# Mutating a nanobody against an amidotransferase subunit

The target was aspartyl/glutamyl-tRNA(Asn/Gln) amidotransferase subunit B, from unclassified Caudoviricetes.

Target sequence: MEEGELTGGLPIYSDVEYLSKVPGMEPACKLIEESDLIYTINRLIVDNPDKTKLAKDKPMLAGWFIGQVMKEYGGKPDPTRVTTLVQRYLFGEKK

Starting nanobody, numbered sequentially: EVQLVESGGGLVQAGGSLRLSCVASGIDISDHSMAWYRQPPGNERDWVATIDDESPIYADSVKGRFTVSRDNAKNTLYLQMNSLEPEDTATYYCWDYNNRIWGQGTLVTVSS

Modelled complex:
């Protein structure tokens, strides 16, 4: 029940935490940037191709992606914003 | 009209258990992504758990103590809360990701 290591190698979490400790970056630390959420969502999509493929047939599977984002960000992101972004990047432009 | 109505909240002693219900009307939630949130007094709404077609995903603070389930025949989402702690005191809300609607909330107070 643990994600354990940061397996992607990309420093999304460490870059965010590192930047929040750099002088002059205080405003960025109060709000989770939309670009950080987008990066995380796309990484989840790339890292989970089977779930992404299944989501086309089961819209409920968007909830798994949303839940992973919430877990990674400590439950802090706005659920409406996260839902909008997950649906946008997971489903894209539908017909 | 579409609404989510939570119930089952109340006052409980630490170490106790409660089961919350979220009944949907006007929509069928059987294939929706759903969540439980909570808002402690004086604080922001916190995510508790998400349920979809697979295993539910829980916030670390409730994992092992809370269980989300649903009964599609009753169009109802449940939250079983065990080993309650005073820090679990909050108004609990269900959320439908697909329709982007909140329930009205049900208050849980855990006393020591």
């Amino acid at each position: 029940m643990e994600e354990g290591e940061l397996t992607g190698g990309l420093p999304i979490y460490s870059d965010v935490e590192y930047l929040s400790k750099v002088p002059g970056m205080e405003p960025a630390c109060k709000l989770i940037e939309e670009s950080d959420l987008i990066y995380t969502i796309n990484r989840l999509i790339v890292d989970n191709p089977d779930k992404t493929k299944l989501a086309k047939d089961k819209p409920m599977l968007a909830g798994w992606f949303i839940g992973q984002v919430m877990k990674e960000y400590g439950g802090k992101p706005d659920p409406t914003r996260v839902t909008t972004l997950v649906q946008r990047y997971l489903f894209g432009e539908k017909k | 009209e579409v609404q989510l109505v939570e119930s089952g909240g109340g006052l409980v002693q630490a170490g106790g258990s409660l089961r919350l219900s979220c009944v949907a009307s006007g929509i069928d939630i059987s294939d929706h992504s759903m969540a439980w949130y909570r808002q402690p007094p004086g604080n922001e709404r916190d995510w508790v758990a998400t349920i979809d077609d697979e295993s539910p995903i829980y916030a670390d603070s409730v994992k092992g103590r809370f269980t989300v389930s649903r009964d599609n025949a009753k169009n109802t989402l449940y939250l079983q809360m065990n080993s309650l702690e005073p820090e679990d005191t909050a108004t609990y809300y269900c959320w439908d990701y697909n329709n982007r609607i909140w329930g009205q909330g049900t208050l849980v107070t855990v006393s020591s």

All structures and binding outcomes here were predicted by computation, and none was measured in an experiment.

## 1. S30G/E54F/I57Y

In the starting nanobody, Ser30 of CDR1 grazed target Met60. In CDR2, Glu54 formed a salt bridge with target Lys51 and leaned on Leu61, while Ile57 lay against target Trp64, Gly67 and Gln68.

The mutations were predicted to impair binding, so the start remained the running best. No reliable pose emerged. Losing the salt bridge or crowding the target helix with tyrosine could have been responsible.

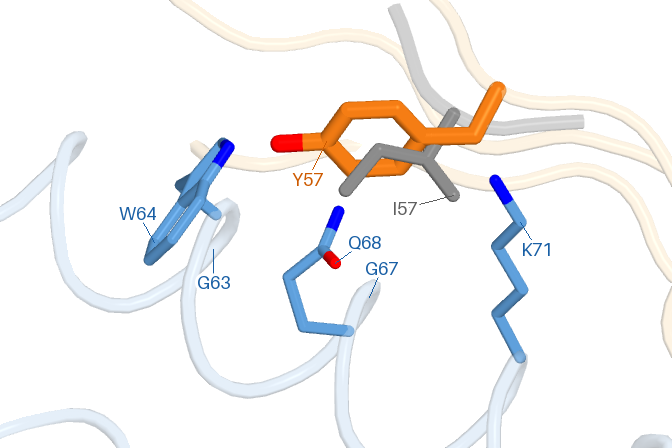
I57Y beside target Trp64, Gly67 and Gln68, with the old side chain gray, the new one orange and target residues blue. Here and below, any dashes link polar atoms that lie close in one sampled model; the description keeps to bonds found in a majority of the models.

## 2. S33A/T50S/Y97N

Ser33 in CDR1 hydrogen-bonded to the backbone of target Met60 and Gly63. Thr50 in CDR2 covered target Gly63 and Gly67, and Tyr97 in CDR3 rested on target Ile66 and Thr83.

Predicted affinity fell, and the design was dropped. The nanobody could not be placed with confidence, perhaps because it had given up a hydrogen-bonding hydroxyl and packing surface at once.

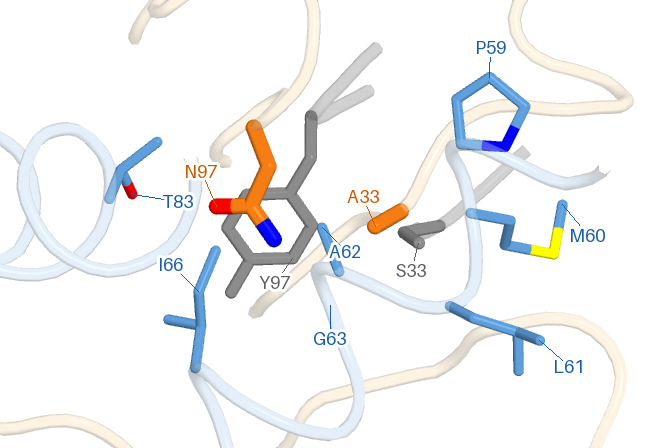
Y97N and S33A with target Met60, Gly63, Ile66 and Thr83.

## 3. Y58K/W95F

Tyr58 in CDR2 only brushed target Lys71, and Trp95 in CDR3 made glancing contact with target Pro79, Thr80 and Thr83.

This pair was predicted to improve binding and became the running best. Binder Lys58 still only brushed target Lys71, and Phe95 lightly touched target Pro79 and Thr80. The smaller ring may have fitted more comfortably, but these contacts did not explain the gain.

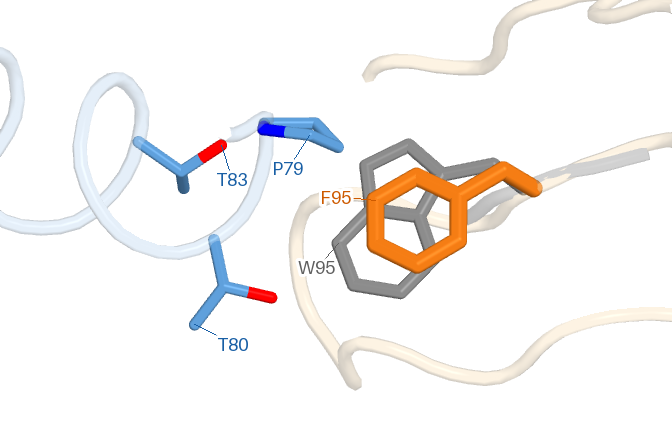
W95F near target Pro79, Thr80 and Thr83.

## 4. S55T/P56A/R100H

Ser55 and Pro56 in CDR2 had no lasting contact with the target. Arg100 in CDR3 lay on target Thr80 and hydrogen-bonded to Thr84 and Gln87.

The modelled interaction got much stronger, and all three mutations were carried forward. His100 hydrogen-bonded to target Thr80 and packed against Thr80 and Thr83, Thr55 just reached target Trp64, and Ala56 stayed clear. Nearby, Asp52 gained packing on target Gly63, Tyr97 exchanged target Thr83 for Pro79, and Glu54 left target Leu61. A compact, polar ring plausibly suited the two threonines, although the CDR2 mutations may have shared the credit.

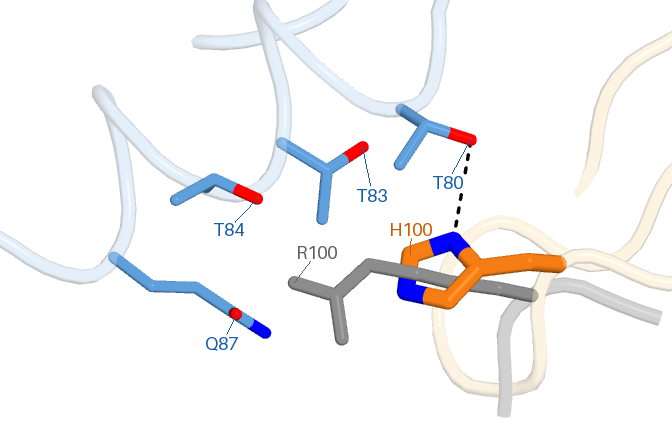
R100H with target Thr80, Thr83, Thr84 and Gln87.

## 5. D31L/K58Y/H100Q

Asp31 in CDR1 skimmed target Met60, and binder Lys58 skimmed target Lys71. His100 was seated on target Thr80 and Thr83.

The combination was predicted to be strongly deleterious and was discarded. Leu31 and Tyr58 remained marginal, while Gln100 kept the hydrogen bond and packing at target Thr80 but lost Thr83. That suggested the histidine ring offered more than a hydrogen bond, though its effect was not isolated.

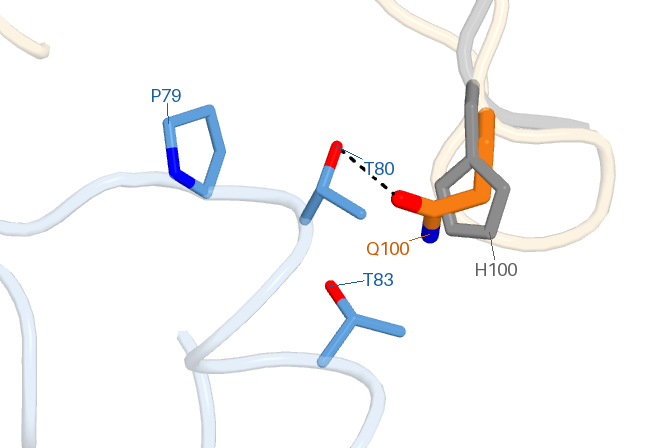
H100Q beside target Pro79, Thr80 and Thr83.

## 6. D28S/E54K

In the running best, neither Asp28 in CDR1 nor Glu54 in CDR2 touched the target consistently.

Predicted affinity rose, and both mutations were kept. Ser28 and Lys54 made no steady contact either, so direct interactions offered no explanation. Removing two carboxylates and adding an amine might have acted through longer-range electrostatics or loop conformation.

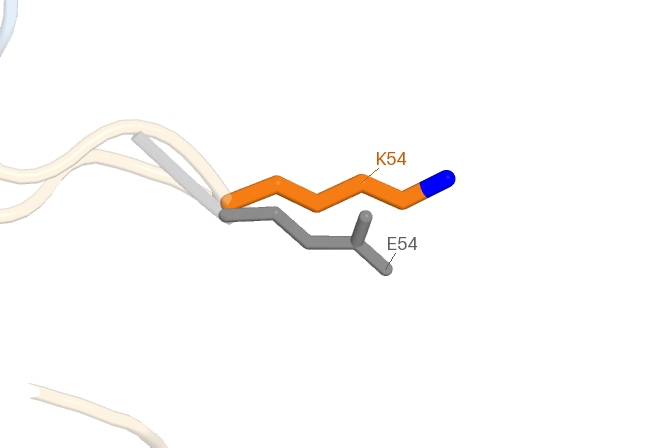
E54K, with no target residue close enough to be drawn.

## 7. T55F/N98L

Thr55 in CDR2 now rested against target Trp64, while Asn98 in CDR3 scarcely reached target Gln87.

The modelled interaction became much weaker, leaving design 6 as the running best. Yet Phe55 packed against target Lys51, Leu54 and Trp64, and Leu98 against target Met60. Asp52 also gained hydrogen bonds to the target backbone, and binder Lys54 reached target Leu61. However, Asp53 lost its packing on target Lys58, and His100 its packing on target Thr83. The added hydrophobic contacts may have come at the expense of better ones.

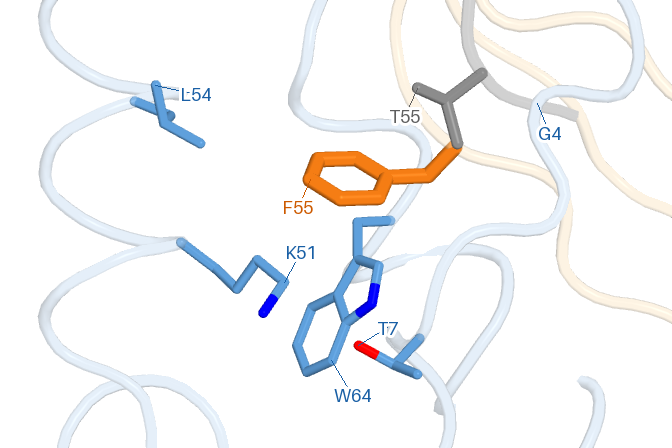
T55F among target Lys51, Leu54 and Trp64.

## 8. D31M/T50Y

Asp31 lay at the fringe of target Met60, and Thr50 sat on target Gly67.

These mutations were predicted to impair binding and were not retained. Met31 found no steady partner. Tyr50 hydrogen-bonded to the backbone of target Gly67 and packed on Gly67 and Lys71, but the pose shifted. Framework Trp47 gained target Gly74, and Asp52 paired with target Gln68 and Lys71, while Ser33 lost its backbone hydrogen bonds and framework Tyr37 left target Pro79. Glycine lets a partner come very close to a helix, so a large ring there probably displaced the nanobody.

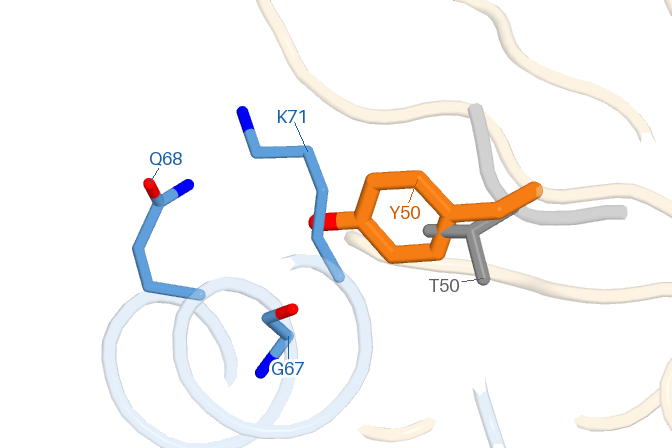
T50Y with target Gly67, Gln68 and Lys71, the old binder laid onto the new pose.

## 9. D52E/Y97V

Asp52 in CDR2 nestled against target Leu61 and Gly63, and Tyr97 spanned target Ile66 and Pro79.

Predicted affinity fell sharply, and the running best stood. With no trustworthy pose, the cause was uncertain: glutamate may have been too long for its site, or valine too short to replace the aromatic ring.

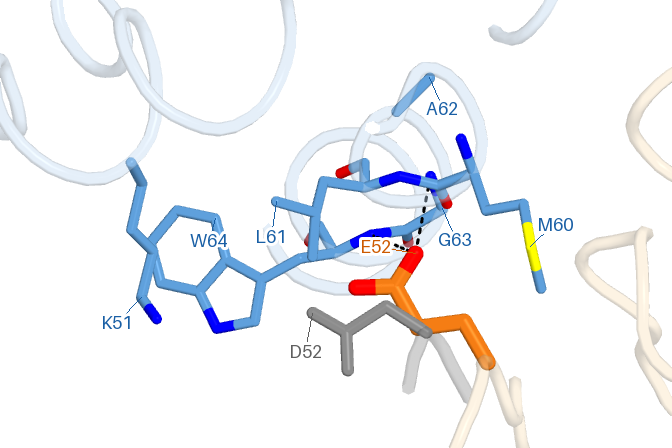
D52E near target Leu61, Gly63 and Trp64.

## 10. T50K/D53N/I57V

Within CDR2, Thr50 touched target Gly67, and Asp53 packed on target Lys58 and Met60, forming a salt bridge with that lysine. Ile57 covered target Trp64, Gly67, Gln68 and Lys71.

The set was predicted to be highly deleterious and was left behind. No dependable complex was obtained. Asparagine cannot form the salt bridge, valine offers less surface, and lysine brings length and charge to a close contact, so any of them could have contributed.

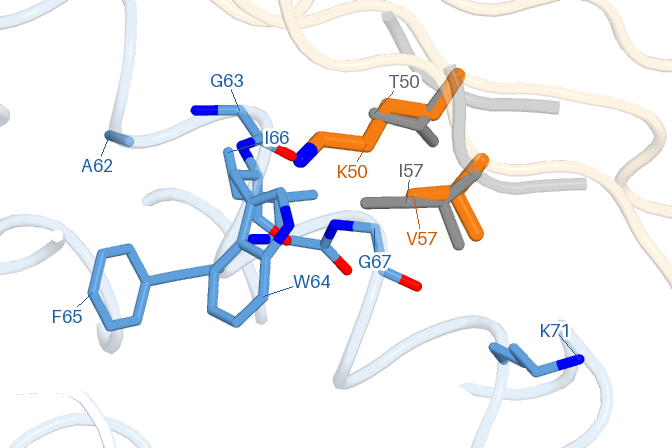
I57V and T50K with target Trp64, Gly67 and Lys71, the variant laid onto the earlier design's pose.

## 11. D52R/F95Y

Asp52 abutted target Leu61 and Gly63, and Phe95 in CDR3 by now packed against target Pro79.

The modelled interaction weakened greatly, so neither mutation was kept. The binding mode was unresolved. Arginine would have put bulk and positive charge near target Lys58, and the tyrosine hydroxyl may have been unwelcome at a nonpolar contact.

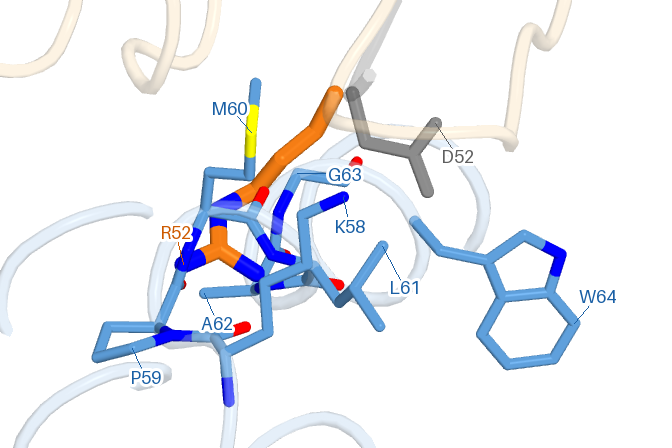
D52R with target Lys58, Leu61 and Gly63, the variant laid onto the earlier design's pose.

## 12. D31P/S33T

In CDR1, Asp31 made only slight contact with target Met60, whereas Ser33 hydrogen-bonded to the backbone of target Met60 and Gly63.

This design was predicted to impair binding severely and was set aside. Pro31 stayed peripheral. Thr33 packed on target Gly63 without the hydrogen bonds, and Asp52 lost its contact with that glycine. Threonine's extra methyl probably misaligned the hydroxyl, although proline could also have distorted the loop.

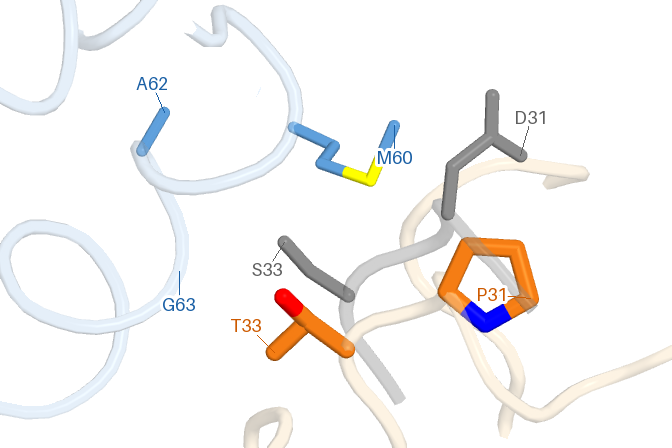
S33T and D31P beside target Met60, Ala62 and Gly63.

## 13. D52K/H100T

Asp52 lay against target Leu61 and Gly63, while His100 engaged target Thr80 and Thr83.

Predicted affinity dropped steeply below that of the running best, and no convincing pose was found. A long, positive side chain at one patch and a lost ring at the other may have loosened both.

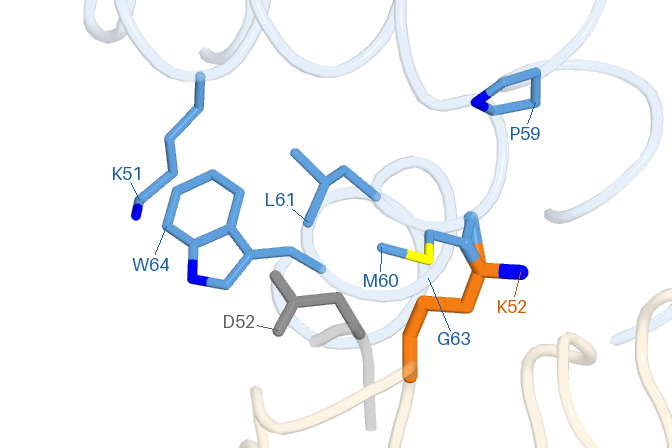
D52K near target Lys51, Leu61 and Gly63.

## 14. I57Q/H100K

Ile57 ran along the target helix at Trp64, Gly67, Gln68 and Lys71. His100 hydrogen-bonded to target Thr80 and also touched Thr83.

The pair was predicted to be markedly deleterious, and design 6 remained the running best. The pose was too uncertain to read, but both replacements were flexible and polar, and presumably packed less well than a branched hydrocarbon and a flat ring.

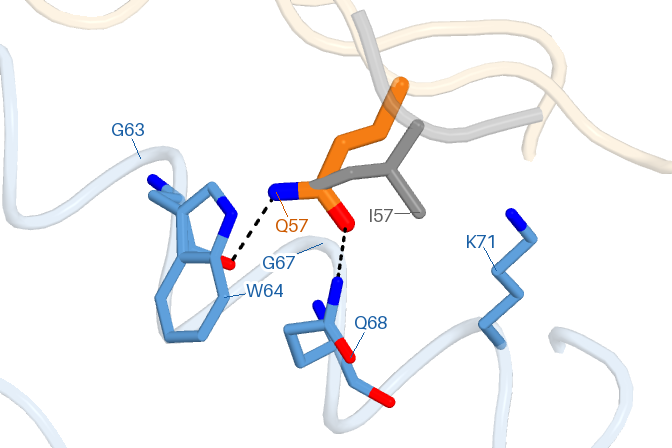
I57Q with target Trp64, Gly67, Gln68 and Lys71.

## 15. T50Y/D52F/K58Y

Along CDR2, Thr50 met target Gly67, Asp52 met target Leu61 and Gly63, and binder Lys58 grazed target Lys71.

The modelled interaction got far weaker, and the mutations were discarded. The nanobody had no well-defined placement. Two aromatic rings facing the target's glycines probably prevented a close approach, consistent with the shift in design 8.

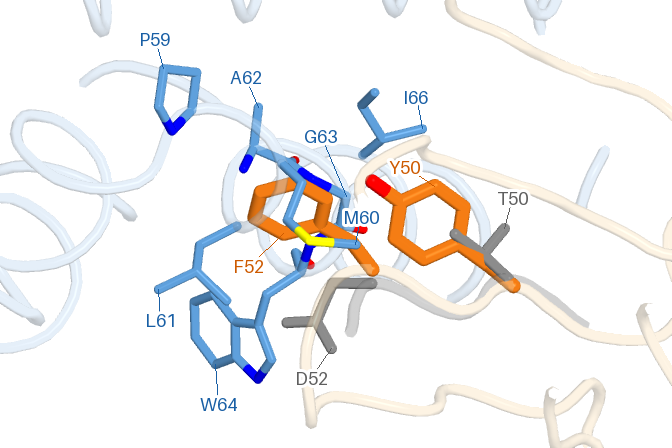
D52F and T50Y with target Leu61, Gly63 and Ile66, the variant laid onto the earlier design's pose.

## 16. S30T/D52A/Y97F

Ser30 brushed target Met60, Asp52 packed against target Leu61 and Gly63, and Tyr97 lay on target Ile66 and Pro79.

Predicted affinity fell a long way, and the running best was unchanged. Thr30 stayed marginal, Ala52 touched target Gly63 and Trp64, and Phe97 kept the tyrosine's contacts while adding target Thr83. Ile57 lost target Gln68. These modest changes did not readily explain so large a loss, though the missing carboxylate or hydroxyl may have mattered.

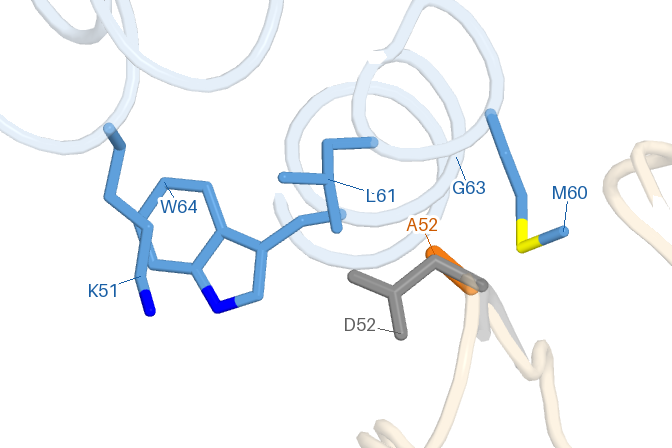
D52A beside target Leu61, Gly63 and Trp64.

## The overall best

Design 6 was the best overall, with predicted binding far stronger than at the start. It carried D28S/E54K/S55T/P56A/Y58K/W95F/R100H.

Final sequence: EVQLVESGGGLVQAGGSLRLSCVASGISISDHSMAWYRQPPGNERDWVATIDDKTAIKADSVKGRFTVSRDNAKNTLYLQMNSLEPEDTATYYCFDYNNHIWGQGTLVTVSS

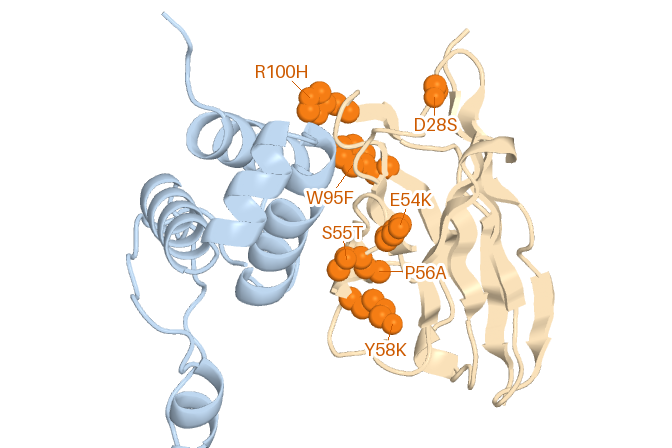
The final complex, with the target pale blue, the binder pale orange and side chains that differ from the start as orange spheres.

## What this target wants from a binder

Against the target helix bearing Gly63 and Gly67, the predictions favored compact side chains: Ser33 for backbone hydrogen bonds, and Thr50 and Asp52 for close packing. Beside them, branched Thr55 and Ile57 covered target Trp64, and framework Trp47 covered target Met70, Lys71 and Gly75. Acidic Asp53 and Asp60 formed salt bridges with target Lys58 and Lys71, respectively.

Around target Pro79, the favored design placed aromatic Tyr37, Phe95, Tyr97 and Trp102, with His100 supplying a polar ring against target Thr80 and Thr83.

The predictions disfavored designs with added bulk at binder positions 50 or 55, and every tested replacement of Ser33, Asp52, Ile57, Tyr97 or His100, even conservative ones. Because mutations always came in groups, these preferences remained inferences. Extra contacts did not bring stronger predicted binding when they displaced existing ones.